Engineer: The target is an Fe2OG dioxygenase domain-containing protein from Bacteria, and the binder is a 63-residue minibinder. What kind of surface does the binder cover?

Analyst: A mixed one. Greasy and aromatic patches lie beside charged residues of both signs, across strands, helices and the loops between them. Two binder helices lie over it. The poses and outcomes discussed here are all computed by a structure prediction model, so they are expectations that real binding may not bear out.

Engineer: Here are the starting sequences.

Target: MPSFNNSPLLDQAASWPGFLSAAECKNLSTLPNSFQPARVKDIAQDRVELRPQERKTQTFSILDTPETHWLYQRLNYVLNELNQRCFRFRIQYFLAPEVLKYEPNGFYAPHTDLGRAELSSRKLSAVTLLSDPQSFSGGELIFYPPQKDLNIAQGTLLLFPAWLIHEVRPVLTGERYSLVTWIHGPCFR

Starting binder: MTKYQKFQFKELMAEAKILYKQLKEAFESNGPDALEEMEDDINELERVIKLLKQIIKAAKEMQ

Predicted structure:
């Protein structure tokens, strides 16, 4: 019996294997796009700015269009189901998913995904590896505390609390693509 | 608009509000980096506006 009776995961990631096929991963990472340098949200100051000492990656948003609506429908189903099974947070909506591209030397230093603390509506973060794991080196997604036996396979969606500290180690060779979104709900009381 | 487009639009408007506040603060600071900070904020506002326009276009196509 998988963890249907587990308490909410407060410091752990949950996974949904097979969220995207290898073909879907390739298609999303090759969409026509305008990658932009990703910015950092400063939790204490409610600011959005480039901080190359903290984060070096490129991003573009996947908007809801006739060609991408299937992704929004699948995210809606998987995020709600996985939240119900593992976290049971009150959630309302998710942000436009973003494709992140980490080139060699790309990284994201240890951080949380929380916004402004007293007004934070971010509850959960979702990350899916799009790259073939054999196509790059470095770029490890690492959580604090460590997530035991977490195997980040291509196309597996990871869902974790917004306060869970994590990083992407510098990419050494190749390019690491991932699909990310953030799930919002009422502020914690 | 789809419910996702509505949420995206609302979040982008909120981001634009933050960027306007940042721009205003940089302008009022008269600090040594103020012009560079203002330019960065303006460039990001332009990106946000472009996304808002793209959402409207997509919504019209899905009517």
């Amino acid at each position: 019996m998988p963890s249907f009776n587990n308490s909410p995961l407060l410091d752990q990631a949950a996974s949904w294997p097979g969220f995207l096929s290898a073909a879907e991963c390739k298609n999303l990472s090759t969409l026509p796009n305008s990658f932009q340098p990703a910015r950092v949200k400063d939790i204490a100051q409610d600011r959005v700015e480039l901080r190359p000492q903290e984060r070096k990656t490129q991003t573009f948003s996947i908007l809801d269009t006739p060609e991408t609506h299937w992704l929004y429908q699948r995210l809606n189903y998987v995020l709600n189901e996985l939240n119900q099974r593992c976290f049971r947070f009150r959630i309302q909506y998710f942000l436009a998913p973003e494709v992140l591209k980490y080139e060699p030397n790309g990284f994201y230093a240890p951080h949380t995904d929380l916004g402004r603390a007293e007004l934070s509506s971010r509850k959960l973060s979702a990350v899916t590896l799009l790259s073939d794991p054999q196509s790059f080196s470095g770029g490890e997604l690492i959580f604090y505390p460590p997530q035991k036996d977490l195997n980040i396979a291509q196309g597996t969606l990871l869902l974790f609390p917004a306060w869970l500290i994590h990083e992407v180690r510098p990419v050494l060779t190749g390019e690491r693509y991932s699909l990310v979104t953030w799930i919002h709900g009422p502020c914690f009381r | 608009m789809t419910k996702y487009q509505k949420f995206q639009f609302k979040e982008l408007m909120a981001e634009a509000k933050i960027l306007y506040k940042q721009l205003k603060e940089a302008f009022e600071s008269n600090g040594p980096d103020a012009l560079e900070e203002m330019e960065d904020d303006i460039n990001e506002l332009e990106r946000v506006i472009k996304l808002l326009k793209q959402i409207i276009k997509a919504a019209k196509e899905m009517q």

Engineer: Which residues meet?

Analyst: Helix 1 of the binder runs past target residues D64, Y72, Y93, F94, L95 and A96, then reaches D46, R47 and V48. Its Y4 packs against D64, H69, Y72 and F94, and its E25 forms a salt bridge with target R47. Helix 2 places E44 on target R39, L51, Q54 and I55 on L63, and M62 on T65, P66 and H69. This starting design is the first reference.

Engineer: Begin with Q8N and E11D, both on helix 1. What do the old residues do?

Analyst: Q8 hydrogen-bonds to target Y72 and packs on Y72 and A96, while E11 packs on L95. The double mutant is predicted to bind more tightly, so it becomes the reference. N8 keeps the Y72 hydrogen bond and adds one to the backbone of A96, and D11 still packs on L95. The extra hydrogen bond may help, though the two replacements are not separated.

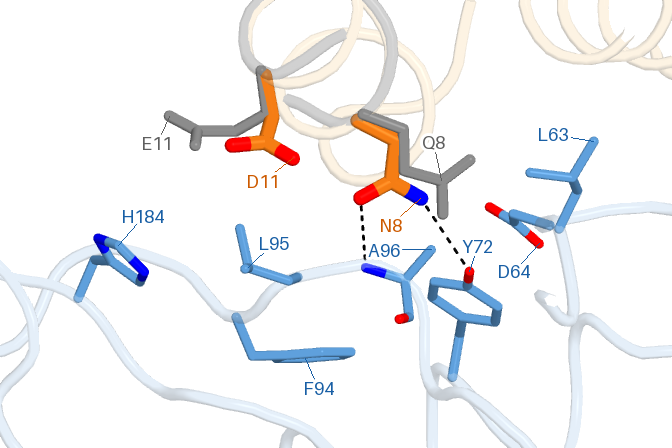
Q8N and E11D in close-up, old side chains gray, new ones orange and target residues blue, including Y72, L95 and A96. Only one of the repeated predictions is pictured each time, with dashes for its possible hydrogen bonds; the text follows the consensus of the predictions, so the two can differ.

Engineer: Now helix 2, with I55E and M62G. I55 packs on target L63, and M62 covers T65, P66 and H69.

Analyst: This mutant is predicted to bind more weakly, and the reference stays. E55 still packs on L63, but G62 has no steady contact with the target, and the neighbouring Q54 loses L63. Glycine has no side chain to fill the space methionine leaves, which is a likely part of the cause.

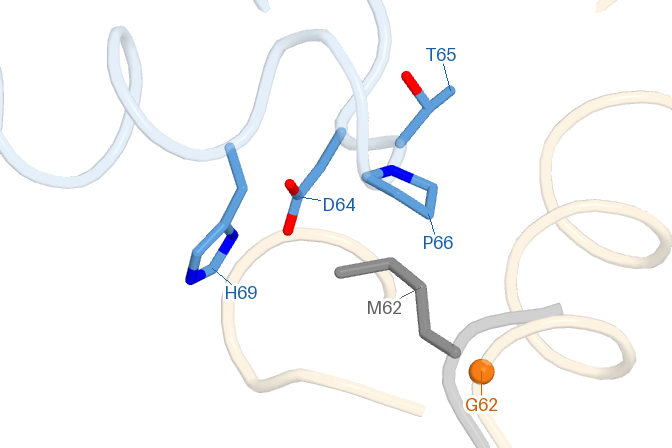
Close-up of M62G with target residues D64, T65, P66 and H69.

Engineer: Next, N8D with L51E. N8 has its hydrogen bonds to Y72 and the A96 backbone, and L51 packs on L63.

Analyst: The predicted binding is about the same, so the reference is kept. D8 retains every contact of N8, and E51 still packs on L63. Unchanged contacts fit an unchanged prediction, although two small opposing effects could also cancel.

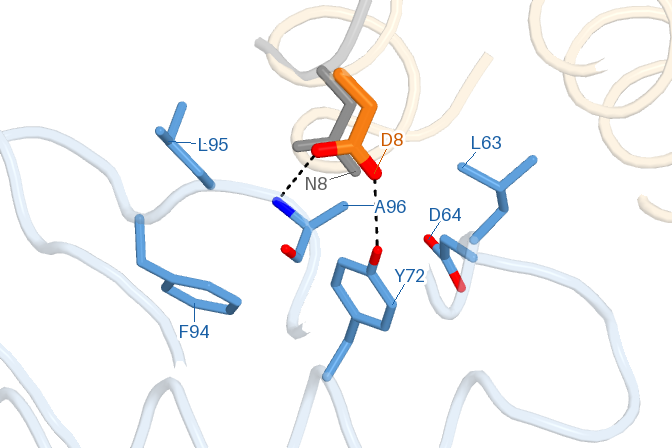
Close-up of N8D with target residues L63, D64, Y72, F94, L95 and A96.

Engineer: What about E15Q and E44I?

Analyst: E15, on helix 1, only grazes target K41 and V48. E44, on helix 2, packs on R39 and forms a salt bridge with it. With both replaced, the mutant is predicted to bind much more weakly, and the reference holds. Q15 has no steady contact. I44 still packs on R39, but it can neither pair with that positive charge nor hydrogen-bond to it, which probably costs something.

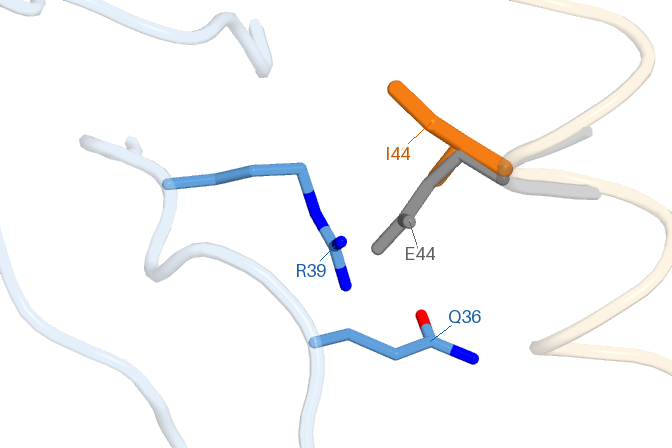
Close-up of E44I with target residues Q36 and R39.

Engineer: Position 44 again, now E44W, together with D11M. D11 rests on L95.

Analyst: Much weaker binding is predicted here too, so the reference does not change. M11 still packs on L95, and W44 spreads over target Q36, P37 and R39. Binder E61 also comes near target E67, a like charge. More contact at position 44 does not rescue the mutant, perhaps because tryptophan gives up the salt bridge to R39.

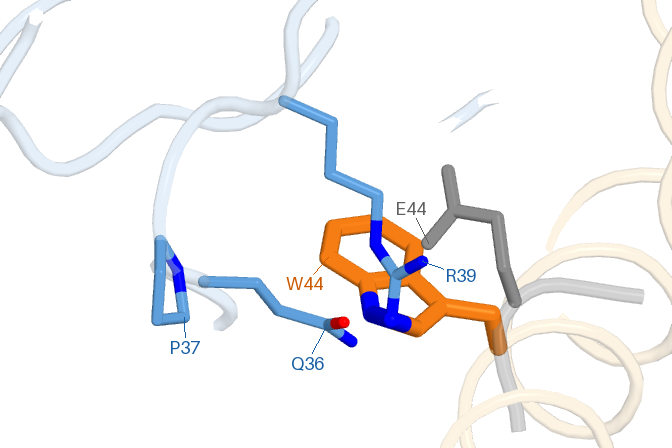
Close-up of E44W with target residues Q36, P37 and R39.

Engineer: Then L51M and M62T, both on helix 2. L51 sits on L63, and M62 on T65, P66 and H69.

Analyst: The mutant is predicted to bind more weakly, leaving the reference in place. M51 still packs on L63, whereas T62 keeps only P66. Threonine is shorter than methionine, so lost coverage at that end of the helix is a plausible reason.

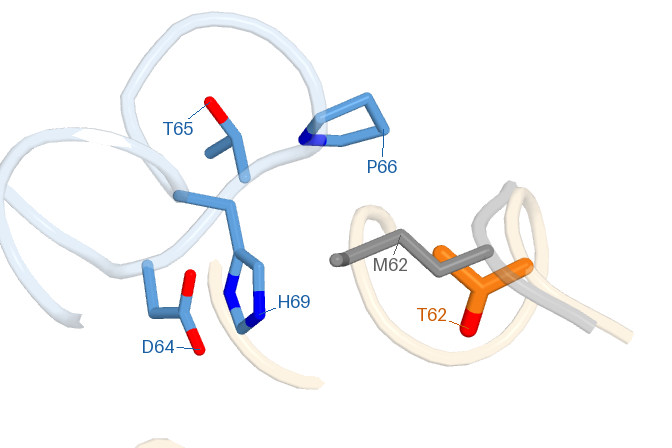
Close-up of M62T with target residues D64, T65, P66 and H69.

Engineer: T2F and E44K come next. T2, in the loop before helix 1, hydrogen-bonds to target D64, and E44 has its salt bridge to R39.

Analyst: The pair is predicted to bind much more weakly, and the reference remains. The model does not settle on a placement for this mutant, so its new contacts cannot be read. Lysine would put a positive charge near the positive R39, a likely penalty, but T2F may share the blame.

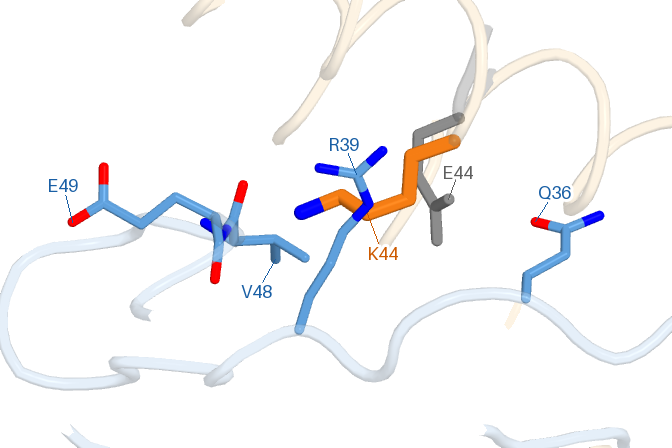
Close-up of E44K, laid onto the earlier design's pose, with target residues Q36, R39, V48 and E49.

Engineer: Back to helix 1 with D11I and Q22H. What does Q22 contribute?

Analyst: Q22 packs on target R47 and hydrogen-bonds to the backbone of V48, while D11 packs on L95. This mutant is predicted to bind more weakly and is not carried forward. I11 keeps L95 and H22 keeps R47, but the hydrogen bond to V48 is gone, and binder I18 no longer packs on D46. Losing that hydrogen bond probably matters, though D11I cannot be cleared.

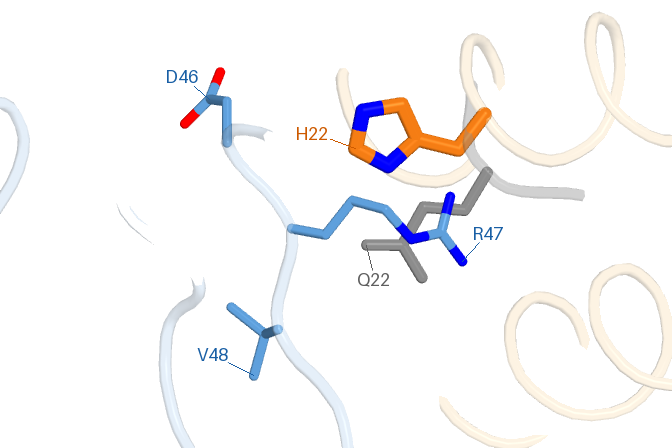
Close-up of Q22H with target residues D46, R47 and V48.

Engineer: Now T2V and K3N, at the start of the binder. K3 only grazes target N76.

Analyst: And T2 has its hydrogen bond to D64. With both replaced, the mutant is predicted to bind much more weakly, so the reference stands. V2 merely brushes Q92, N3 has no steady contact, and Q5 stops packing on D64. There are gains elsewhere: I18 reaches V48, and binder D41 forms a salt bridge with R39. They do not compensate. The valine side chain cannot hydrogen-bond to D64, which is the likeliest loss to count.

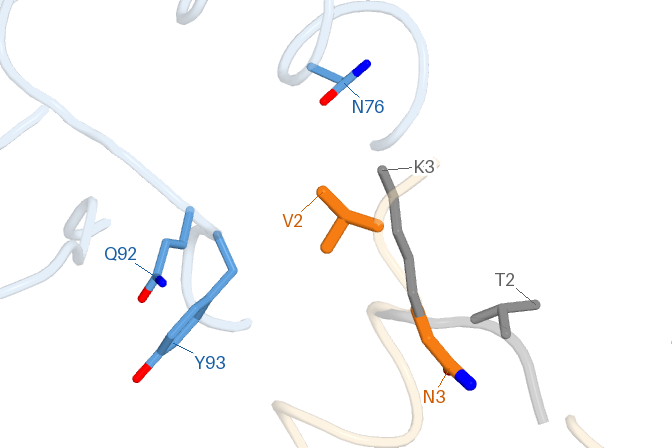
Close-up of T2V and K3N, the old binder laid onto the new pose, with target residues N76, Q92 and Y93.

Engineer: Q5N and N8F? Q5 hydrogen-bonds to the backbone of D64 and packs on that residue, and N8 binds Y72 and the A96 backbone.

Analyst: Weaker binding is predicted, and the reference is unchanged. N5 keeps both D64 contacts. F8 packs on S61, L63 and A96 but loses both hydrogen bonds, and T2 now packs on D64. Over on helix 2, L51 and Q54 leave L63, and A58 leaves T65. The bulky phenylalanine may be pushing the helices away from their earlier fit.

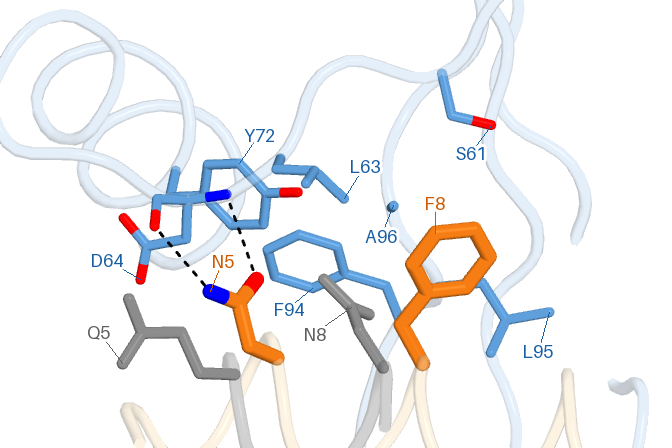
Close-up of N8F and Q5N with target residues S61, L63, D64, Y72, F94, L95 and A96.

Engineer: T2G with Y4F. Y4 packs on D64, H69, Y72, N76 and F94 in the reference, and T2 hydrogen-bonds to D64.

Analyst: This one is predicted to bind much more weakly, so nothing is carried forward. No dependable placement emerges, which leaves the new contacts unknown. Glycine has no side chain to hydrogen-bond to D64, a probable cost. Whether the loss of tyrosine's hydroxyl adds to it cannot be told.

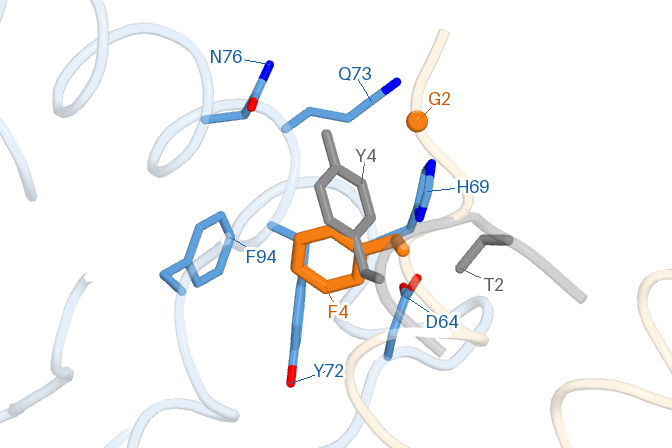
Close-up of Y4F and T2G, laid onto the earlier design's pose, with target residues D64, H69, Y72, Q73, N76 and F94.

Engineer: Q5D and Q22M. Q5 works at D64, Q22 at R47 and V48.

Analyst: The prediction is much weaker binding, and the reference survives. Again the model gives no placement to trust. An aspartate at position 5 would bring a negative charge close to the negative D64, which is a reasonable suspect, but Q22M is changed at the same time.

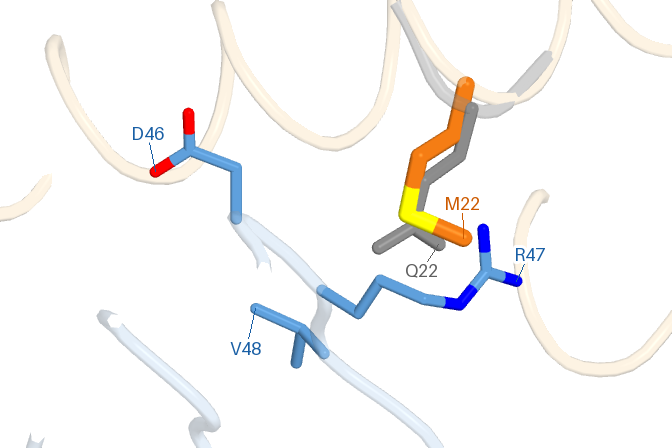
Close-up of Q22M, laid onto the earlier design's pose, with target residues D46, R47 and V48.

Engineer: F7V and E44Q. F7 packs on target Y93, and E44 has its salt bridge and packing on R39.

Analyst: This mutant is predicted to bind more tightly and becomes the new reference. V7 touches both Y93 and L95. Q44 packs on R39 and hydrogen-bonds to R39 and Q36. Nearby, I18 gains V48, while N8 trades its A96 contacts for packing on L63 and a hydrogen bond to the D64 backbone. Q54 lets go of L63. Glutamine's ability to hydrogen-bond without a charge may suit this spot, but F7V could be responsible instead.

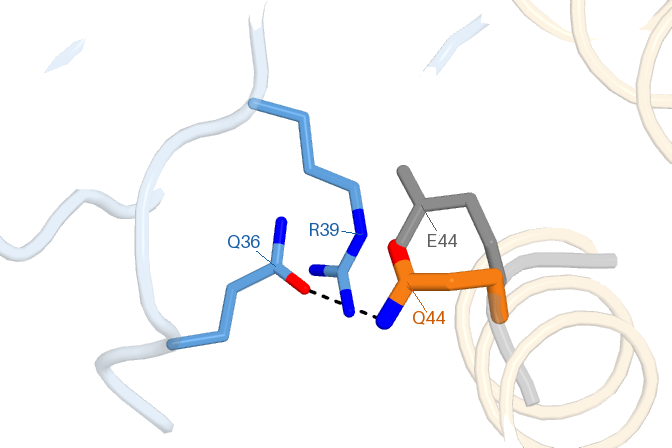
Close-up of E44Q with target residues Q36 and R39.

Engineer: Against that reference, N8L and I18V. I18 packs on D46, R47 and V48.

Analyst: N8 hydrogen-bonds to Y72 and the D64 backbone and packs on L63. The double mutant is predicted to bind more weakly, so the reference stays. V18 keeps its contacts and adds I43, but L8 only packs on A96. Q54 regains L63, while D11 loses L95 and Q44 loses its hydrogen bond to Q36. Leucine's side chain cannot hydrogen-bond, so position 8 looks the more likely source.

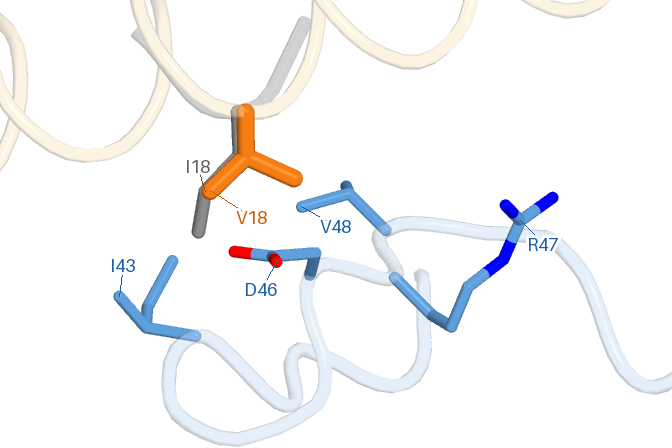
Close-up of I18V with target residues I43, D46, R47 and V48.

Engineer: D11S with L51Y. The old residues pack on L95 and L63.

Analyst: Binding is predicted to be weaker, and the reference is retained. S11 only grazes L95. Y51 packs on S61 and L63 and hydrogen-bonds to the S61 backbone, yet I55 loses L63. The contacts do not clearly explain the result, since tyrosine gains about as much as its neighbours give up.

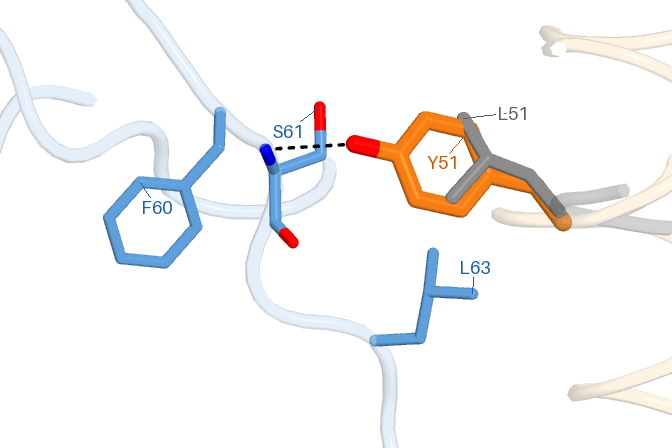
Close-up of L51Y with target residues F60, S61 and L63.

Engineer: And N8R with D41F? D41, on helix 2, has no steady contact.

Analyst: N8 has its hydrogen bonds to Y72 and D64 and its packing on L63. The mutant is predicted to bind more weakly and is set aside. R8 hydrogen-bonds to S61 and packs on A96, and F41 just brushes V48. Contacts also go from Y4 to N76, D11 to L95 and Q44 to Q36, while E61 comes near the like-charged target E67. The much longer arginine probably cannot keep asparagine's hydrogen bonds.

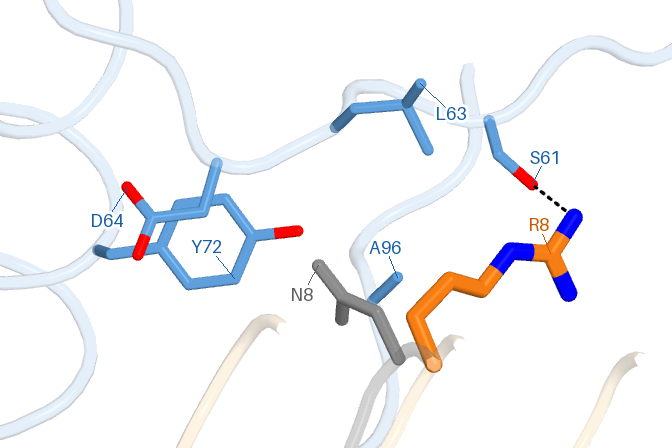
Close-up of N8R with target residues S61, L63, D64, Y72 and A96.

Engineer: Which design stands at the end?

Analyst: The one with F7V, Q8N, E11D and E44Q. It is predicted to bind much more tightly than the starting design.

Final binder: MTKYQKVNFKDLMAEAKILYKQLKEAFESNGPDALEEMEDDINQLERVIKLLKQIIKAAKEMQ

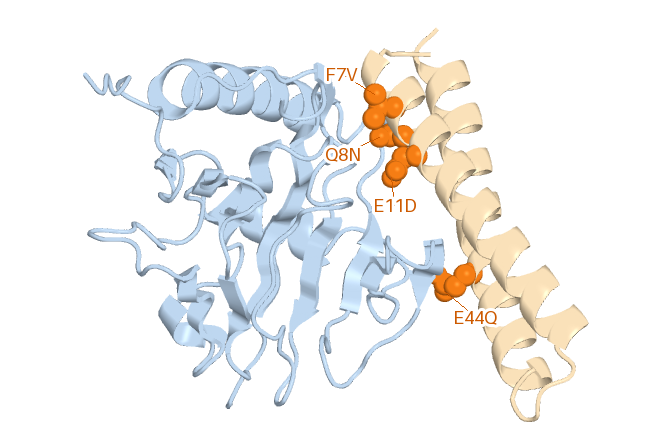
The whole final complex, target pale blue and binder pale orange, with the side chains that differ from the start as orange spheres.

Engineer: What does this target want from a binder?

Analyst: The predictions favor short, polar side chains where helix 1 meets Y72 and D64. At position 8, asparagine does well and aspartate is tolerated, while phenylalanine, leucine and arginine all appear in weaker mutants. T2 and Q5 should keep their hydrogen bonds to D64: every mutant lacking T2 is predicted to be much weaker, though always with a second replacement. Y4 is best left alone on similar, unseparated evidence.

Farther along, Q22 is worth keeping for R47 and the V48 backbone, and I18 for its packing there. At position 44, facing R39, the side chain should hydrogen-bond or carry a negative charge; isoleucine, tryptophan and lysine all go with large predicted losses. On helix 2, L51 and I55 cover L63, and a long, greasy M62 suits T65, P66 and H69 better than glycine or threonine seem to. Position 51 accepts glutamate in one pairing, so its demands are less certain, as are those of position 11, where aspartate is kept but never tested alone.

The things to avoid are bulk at position 8, positive charge beside R39, and trading a hydrogen bond for mere surface contact.